Client: My target is a DUF305 domain-containing protein from Kribbella, possibly just one domain of it: MAVGVLAAVLLAGCGDPDQKLRDNAAQTARTAASDVNTTRLVVEQLQAHRLWIQPARRMVDDAEKSLGTTADSFSTQQPSTEQSARLYEQVNSTLDDAVAAVTAVRIALGNSDLAAAERQLAALQLSGEDLDQVGELAK

The starting binder is a nanobody: QVQLQESGGGLVQPGGSLRLSCAASGDISRFNNMGWYRQSPGKQRELVATIRSTGSTIHVYSVKGRFTISRENAKNAWYLQMNSLKPEDTGVYYCHAKDFLFYDSWGQGTQVTVSS

Predicted starting complex, target first:
Amino acid sequence: MAVGVLAAVLLAGCGDPDQKLRDNAAQTARTAASDVNTTRLVVEQLQAHRLWIQPARRMVDDAEKSLGTTADSFSTQQPSTEQSARLYEQVNSTLDDAVAAVTAVRIALGNSDLAAAERQLAALQLSGEDLDQVGELAK
Amino acid sequence: QVQLQESGGGLVQPGGSLRLSCAASGDISRFNNMGWYRQSPGKQRELVATIRSTGSTIHVYSVKGRFTISRENAKNAWYLQMNSLKPEDTGVYYCHAKDFLFYDSWGQGTQVTVSS
Repeated sequence: MAVGVLAAVLLAGCGDPDQKLRDNAAQTARTAASDVNTTRLVVEQLQAHRLWIQPARRMVDDAEKSLGTTADSFSTQQPSTEQSARLYEQVNSTLDDAVAAVTAVRIALGNSDLAAAERQLAALQLSGEDLDQVGELAK
Repeated sequence: QVQLQESGGGLVQPGGSLRLSCAASGDISRFNNMGWYRQSPGKQRELVATIRSTGSTIHVYSVKGRFTISRENAKNAWYLQMNSLKPEDTGVYYCHAKDFLFYDSWGQGTQVTVSS
């Protein structure tokens, strides 16, 4: 009787202890991918002469701030298993790449250097695809 | 930790070709992507090309049609074939890999100079 009750309590506590981290990772990846894709679209619209530099700077500034907030918020997660520690590391690494690419675009646009911003398009594509991949791993 | 070493850089005339090689000290099947970055004087390091574990590739727009990335798992190596080189391709080229935990590995760089 007492052993069976303890076993049931232990089984009830053996669910997915990292469900919150996985849910947060999936949401983080979606939000970050949106910020990366917004940045890529802004650069593409500048190339096409469908956007001028002042609104482009503001849009990239906003995407960078959103991405930074998203990265900071996720960094506070506490993985409790080897699997969730791998996911935590995967999300943070892909966020670092995304931040680097978006920041490089912000700097380039601040300098009115469209060519430098365009050179980030491949990195934006790569980090966006990595964020999609990591978001799928979190589900 | 896997070590990466570039080779194949040098001085070449505009319109010429170079092939960069990256040799890894370990099994490259552990990498999610393998690629090349470059840094021109006074500029930030930037992605040139990468090949994913699936074999799909990404190239920066300025090198599409001129540069081709490839890999050779049996030799633990990947390559950048650079054709139709231009002065703006001048810079230090770094090989790079990211594993499935998304940790980065970097080479020390090889100089590519395109000048008459």

How does it sit?

Consultant: Every structure here is predicted, and every verdict on binding comes from scoring those computed interfaces, not from measurement. Numbering is sequential along each chain, with no antibody scheme.

In the binder's CDR2, R52 forms salt bridges with target E129 and D130. T50 and I58, along with framework L47 and V60, cover a patch around target A122 and L126. Framework E46 pairs with target R119, which also lies near the like-charged binder K43. In CDR3, K98 pairs with target D97, L101 rests on R86, F102 meets Q90, T94 and D130, and Y103 hydrogen-bonds to E89. Each trial is compared with the parent, the best design so far.

Client: What does Y103→V do in CDR3?

Consultant: It is predicted to improve binding, and it is carried forward. The hydrogen bond to target E89 disappears and valine finds no lasting partner, so the contacts do not explain the gain.

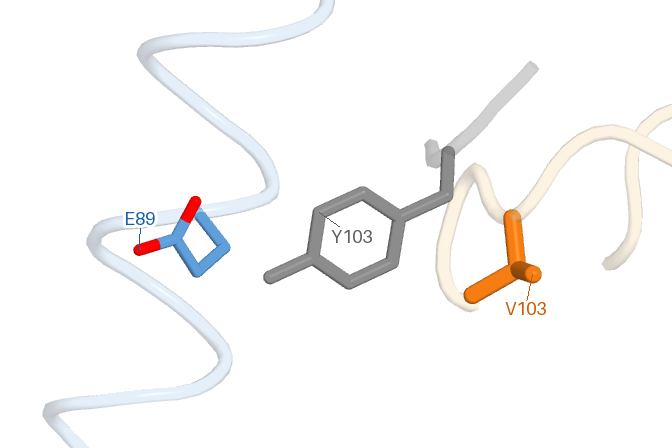
Y103→V beside target E89, with the old side chain gray, the new one orange and target residues blue. Only one of the repeated predictions is pictured each time, with dashes for its possible hydrogen bonds; the text counts only contacts that most of the models share.

Client: What about S56→N in CDR2, with K98→Y and D99→I in CDR3?

Consultant: The combination scores far above the parent, and all three are kept. Position 56, previously unengaged, hydrogen-bonds to target E129. Position 98 trades its salt bridge to target D97 for packing and a hydrogen bond with D130. Position 99 has no stable contact either way. The pose shifts, bringing binder F100 against target Q90 and D130 and separating binder K43 from target R119. This trial cannot divide the credit.

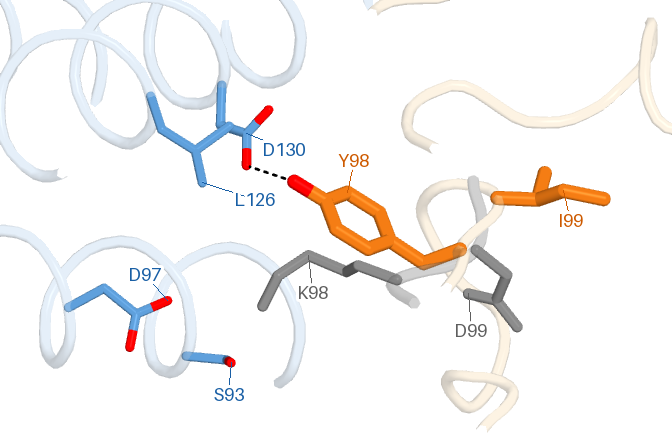
K98→Y and D99→I, with target S93, D97, L126 and D130.

Client: And I58→L, Y98→H and F100→M together?

Consultant: They are predicted to impair binding severely. In the parent, I58 covers target A122, Q125 and L126, while both CDR3 rings meet D130. The variant cannot be placed reliably, and no single substitution can be blamed.

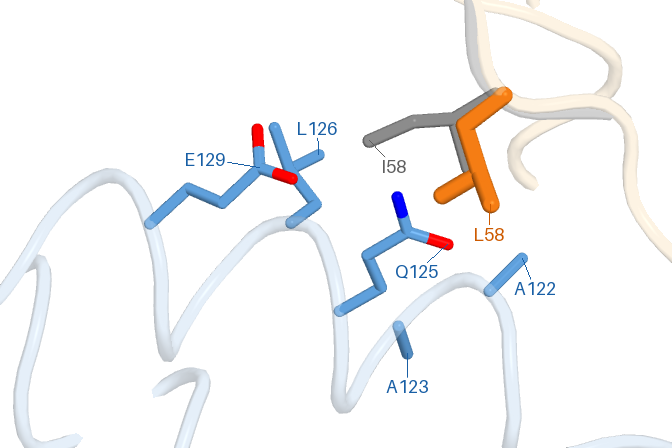
I58→L overlaid on the parent's pose, with target A122, A123, Q125, L126 and E129.

Client: How does N33→V in CDR1 fare?

Consultant: It scores below the parent. Asparagine only grazes target L126, whereas valine sits against E89 in a shifted pose. Binder R52 also loses its packing on target L126, so the cost may lie in the rearrangement.

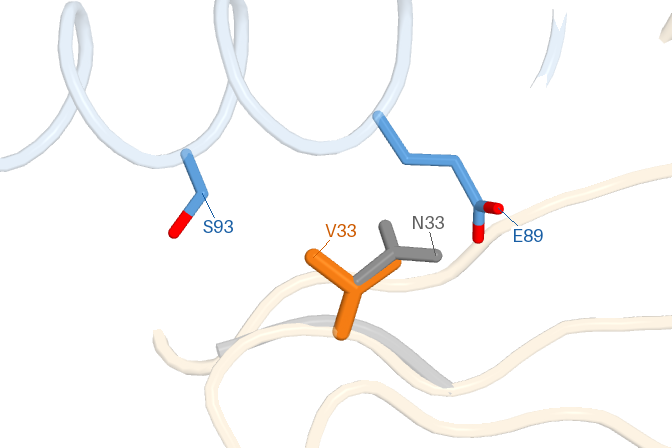
N33→V with target E89 and S93, the parent overlaid on the new pose.

Client: What happens with T50→Y in CDR2?

Consultant: That scores far below the parent. Threonine just brushes target L126, and with tyrosine no dependable pose emerges. Perhaps there is too little room for a ring.

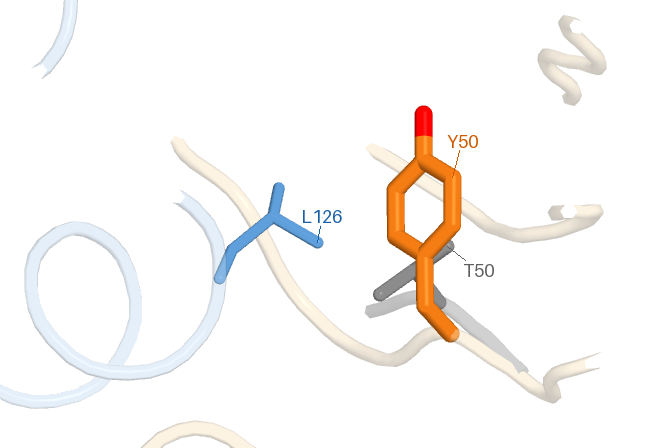
T50→Y beside target L126.

Client: And N56→Y, in the same loop?

Consultant: It is predicted to impair binding greatly. Asparagine hydrogen-bonds to target E129, while the tyrosine variant's placement is uncertain. A compact amide probably suits that carboxylate better than a long aromatic side chain does.

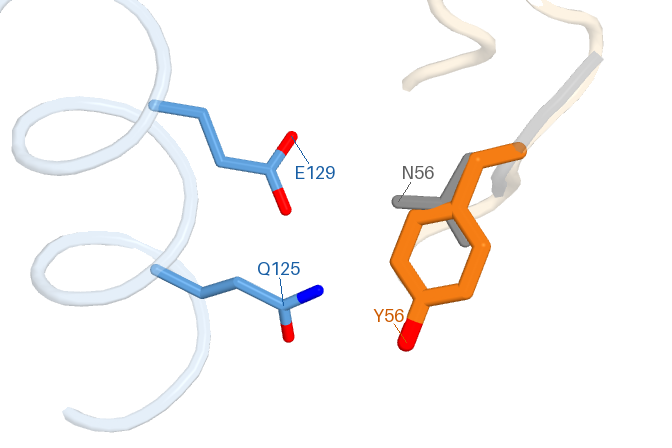
N56→Y overlaid on the parent's pose, with target Q125 and E129.

Client: What does R52→K do?

Consultant: It lands far below the parent. Arginine lies against target L126, forms salt bridges with E129 and D130, and hydrogen-bonds to Q133. Lysine ends up in a different pose, against target N92 and S93 and paired with D96. Charge alone seems insufficient, plausibly because arginine's broad guanidinium group can serve several partners at once.

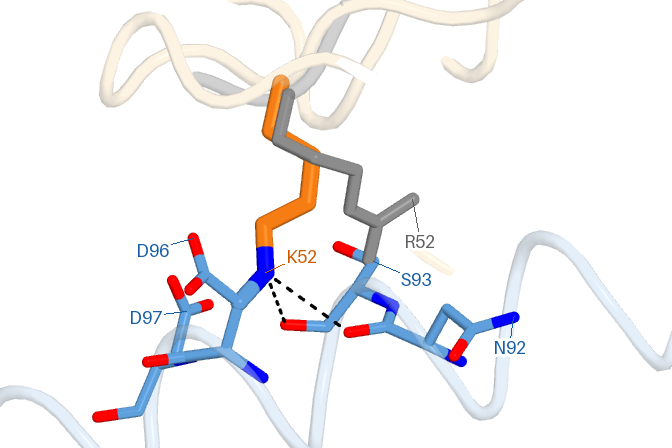
R52→K with target N92, S93, D96 and D97, the parent overlaid on the new pose.

Client: How about L101→T in CDR3?

Consultant: This substitution is predicted to impair binding sharply. Leucine nestles among target R86, L87, Q90 and L137, with a backbone hydrogen bond to Q90. Threonine yields no trustworthy pose, and is probably too short and polar for that space.

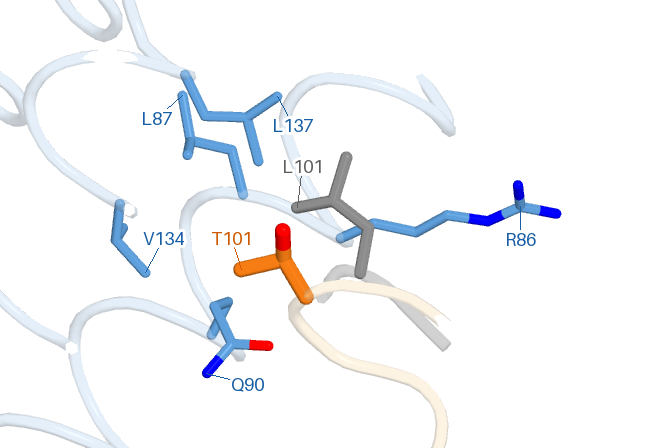
L101→T overlaid on the parent's pose, with target R86, L87, Q90, V134 and L137.

Client: What if R52→P, F100→W and L101→I are combined?

Consultant: The variant scores far below the parent, and its position on the target is unresolved. Proline cannot make arginine's salt bridges, tryptophan enlarges a ring that lies against target Q90, D130, Q133 and V134, and isoleucine reshapes the neighboring contact. Any of these could contribute.

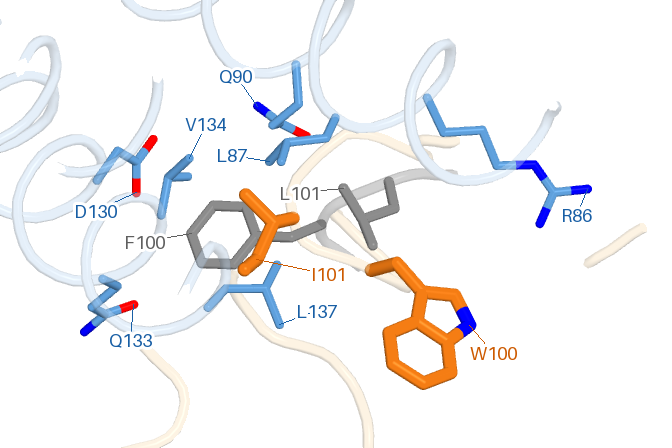
F100→W and L101→I overlaid on the parent's pose, with target R86, L87, Q90, D130, Q133, V134 and L137.

Client: And Y98→G?

Consultant: Glycine is predicted to impair binding heavily. It removes the side chain that rests on and hydrogen-bonds to target D130, and no convincing pose remains. It may also loosen CDR3.

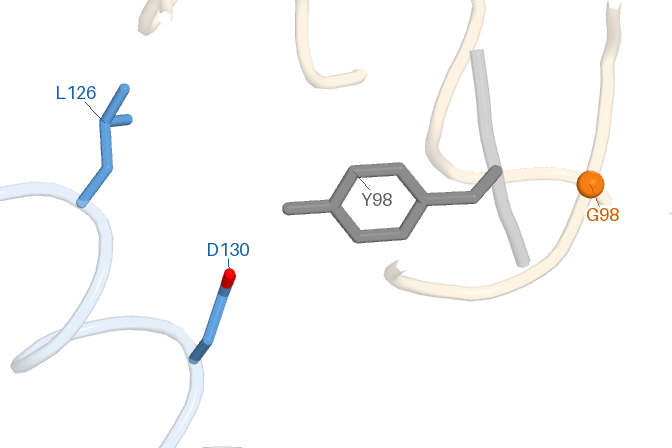
Y98→G with target L126 and D130.

Client: What comes of F100→Y?

Consultant: It scores above the parent and is carried forward. The ring keeps its packing on target Q90, D130, Q133 and V134 and adds hydrogen bonds to D130 and Q133. The hydroxyl likely satisfies polar neighbors that phenylalanine can only lean on.

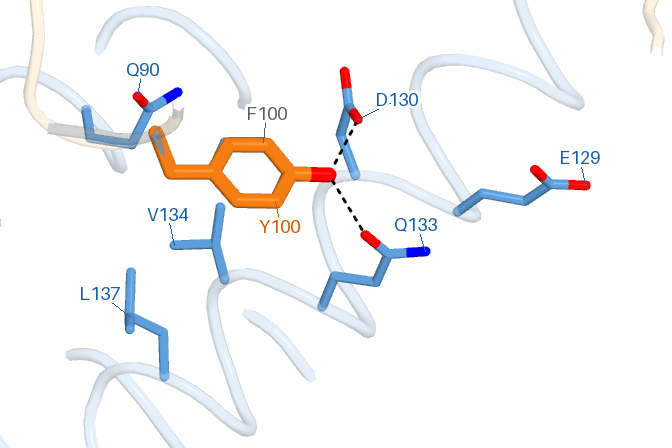
F100→Y with target Q90, E129, D130, Q133, V134 and L137.

Client: What about V103→Y, restoring the starting residue?

Consultant: It scores about level with the parent, so valine stays. Neither residue holds a contact with the target here, though binder Y100 loses its packing on target Q90. Valine's earlier advantage apparently depends on the surrounding design.

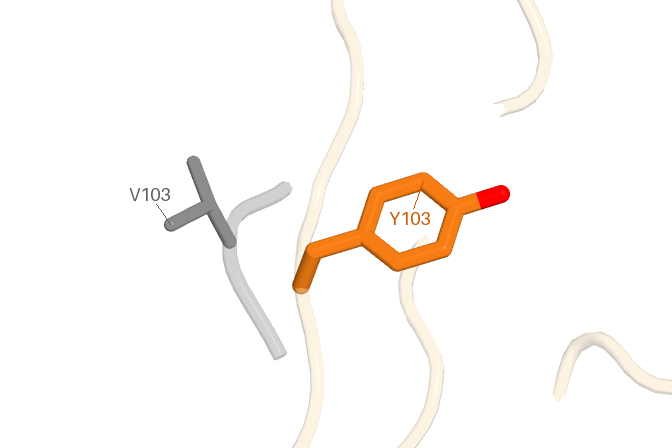
V103→Y, with no target residue near enough to draw.

Client: How does I58→T fare in CDR2?

Consultant: It is predicted to impair binding. Isoleucine covers target A122, Q125 and L126, but threonine touches and hydrogen-bonds to Y88 in a different pose. The original patch seems to need a larger, nonpolar side chain.

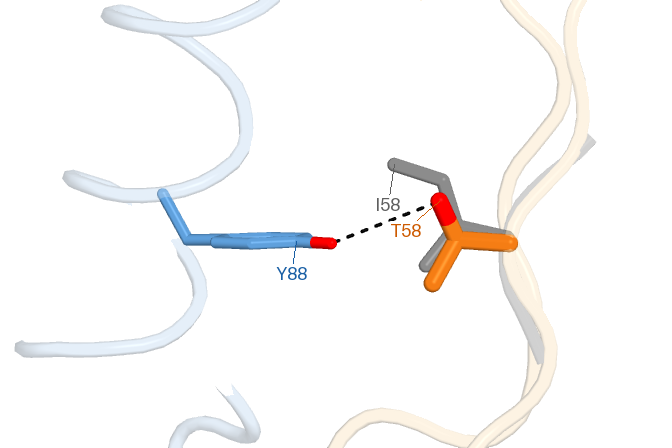
I58→T with target Y88, the parent overlaid on the new pose.

Client: And L101→I by itself?

Consultant: That trial scores far below the parent. Isoleucine retains target L87 and the backbone hydrogen bond to Q90, but loses the packing on R86, Q90 and L137. Since the two residues are isomers, the position of the branch appears to matter.

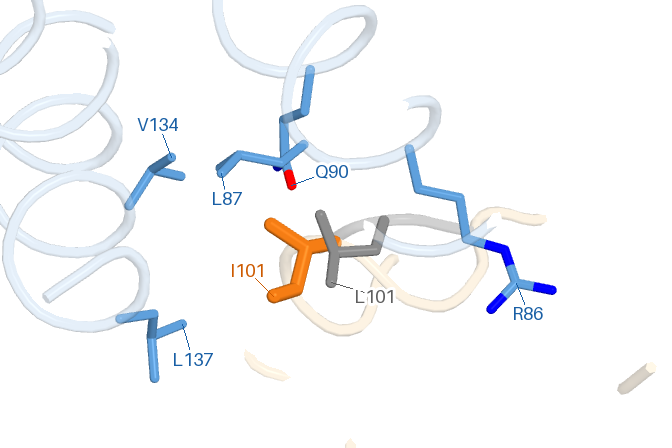
L101→I with target R86, L87, Q90, V134 and L137.

Client: What does I58→V do?

Consultant: Valine is predicted to impair binding substantially. It leaves target A122, Q125 and L126 for Y88 as the binder adopts another pose. Threonine also moves there, which suggests that lost reach matters even without added polarity.

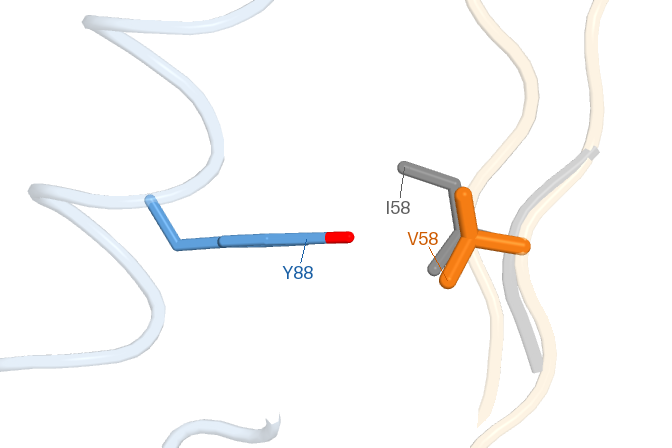
I58→V with target Y88, the parent overlaid on the new pose.

Client: And Y98→K, back to the starting residue?

Consultant: It falls far below the parent. The pose shifts, and lysine only skims target Q90 and D130, without tyrosine's packing and hydrogen bond at D130. This supports a role for Y98 in the earlier combined gain: an opposite charge does not seem to replace a well-fitted ring.

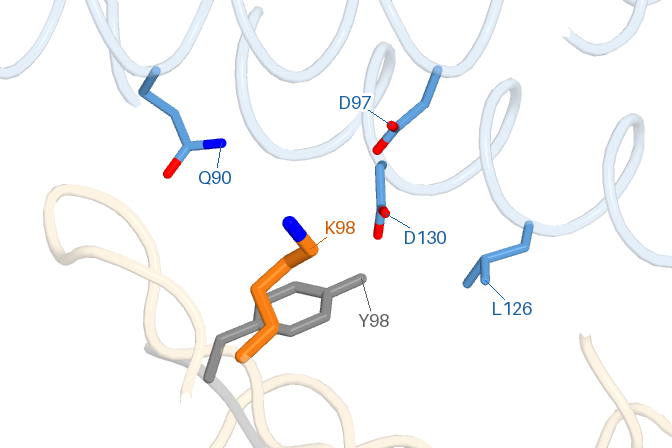
Y98→K with target Q90, D97, L126 and D130.

Client: How about L101→Q?

Consultant: Glutamine is predicted to impair binding severely, and the binder has no well-defined placement. A polar amide is probably a poor match for target L87 and L137, where leucine supplies hydrocarbon.

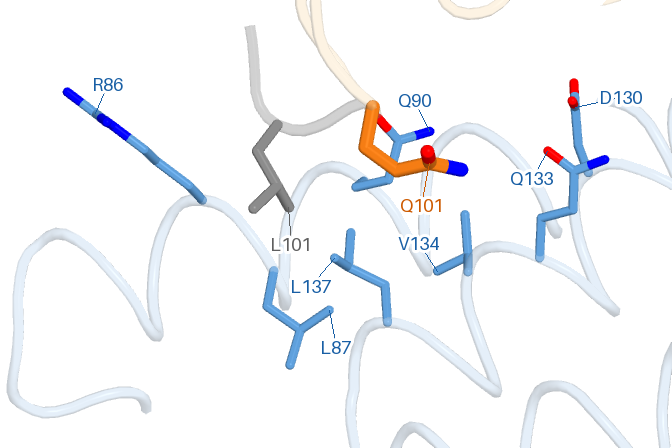
L101→Q overlaid on the parent's pose, with target R86, L87, Q90, D130, Q133, V134 and L137.

Client: Which design comes out best overall?

Consultant: The one carrying S56→N, K98→Y, D99→I, F100→Y and Y103→V. It scores far above the start, with a confidently predicted interface on the target's helices.

Its sequence is: QVQLQESGGGLVQPGGSLRLSCAASGDISRFNNMGWYRQSPGKQRELVATIRSTGNTIHVYSVKGRFTISRENAKNAWYLQMNSLKPEDTGVYYCHAYIYLFVDSWGQGTQVTVSS

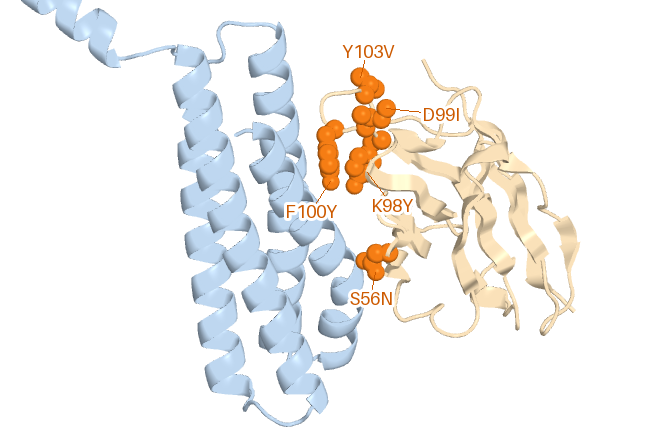
The whole final complex, with the target pale blue, the binder pale orange and side chains that differ from the start as orange spheres.

Client: So what does this target want from a binder?

Consultant: The predictions favor a polar network supported by closely fitted nonpolar contacts. Around target E129, D130 and Q133, they favor arginine at binder position 52 for salt bridges, asparagine at 56 for a hydrogen bond, and tyrosines at 98 and 100 for both packing and hydrogen bonding. For nonpolar contacts, they favor isoleucine at 58 against target A122, Q125 and L126, with framework L47 and V60 alongside, and leucine at 101 against target R86, L87, Q90 and L137.

On the binder, they disfavor tyrosine at 50 or 56, valine at 33, shorter residues at 58, loss of the ring at 98 and polar residues at 101. Even R52→K, I58→V and L101→I carry large predicted costs, so side-chain shape appears to matter here as well as chemical class.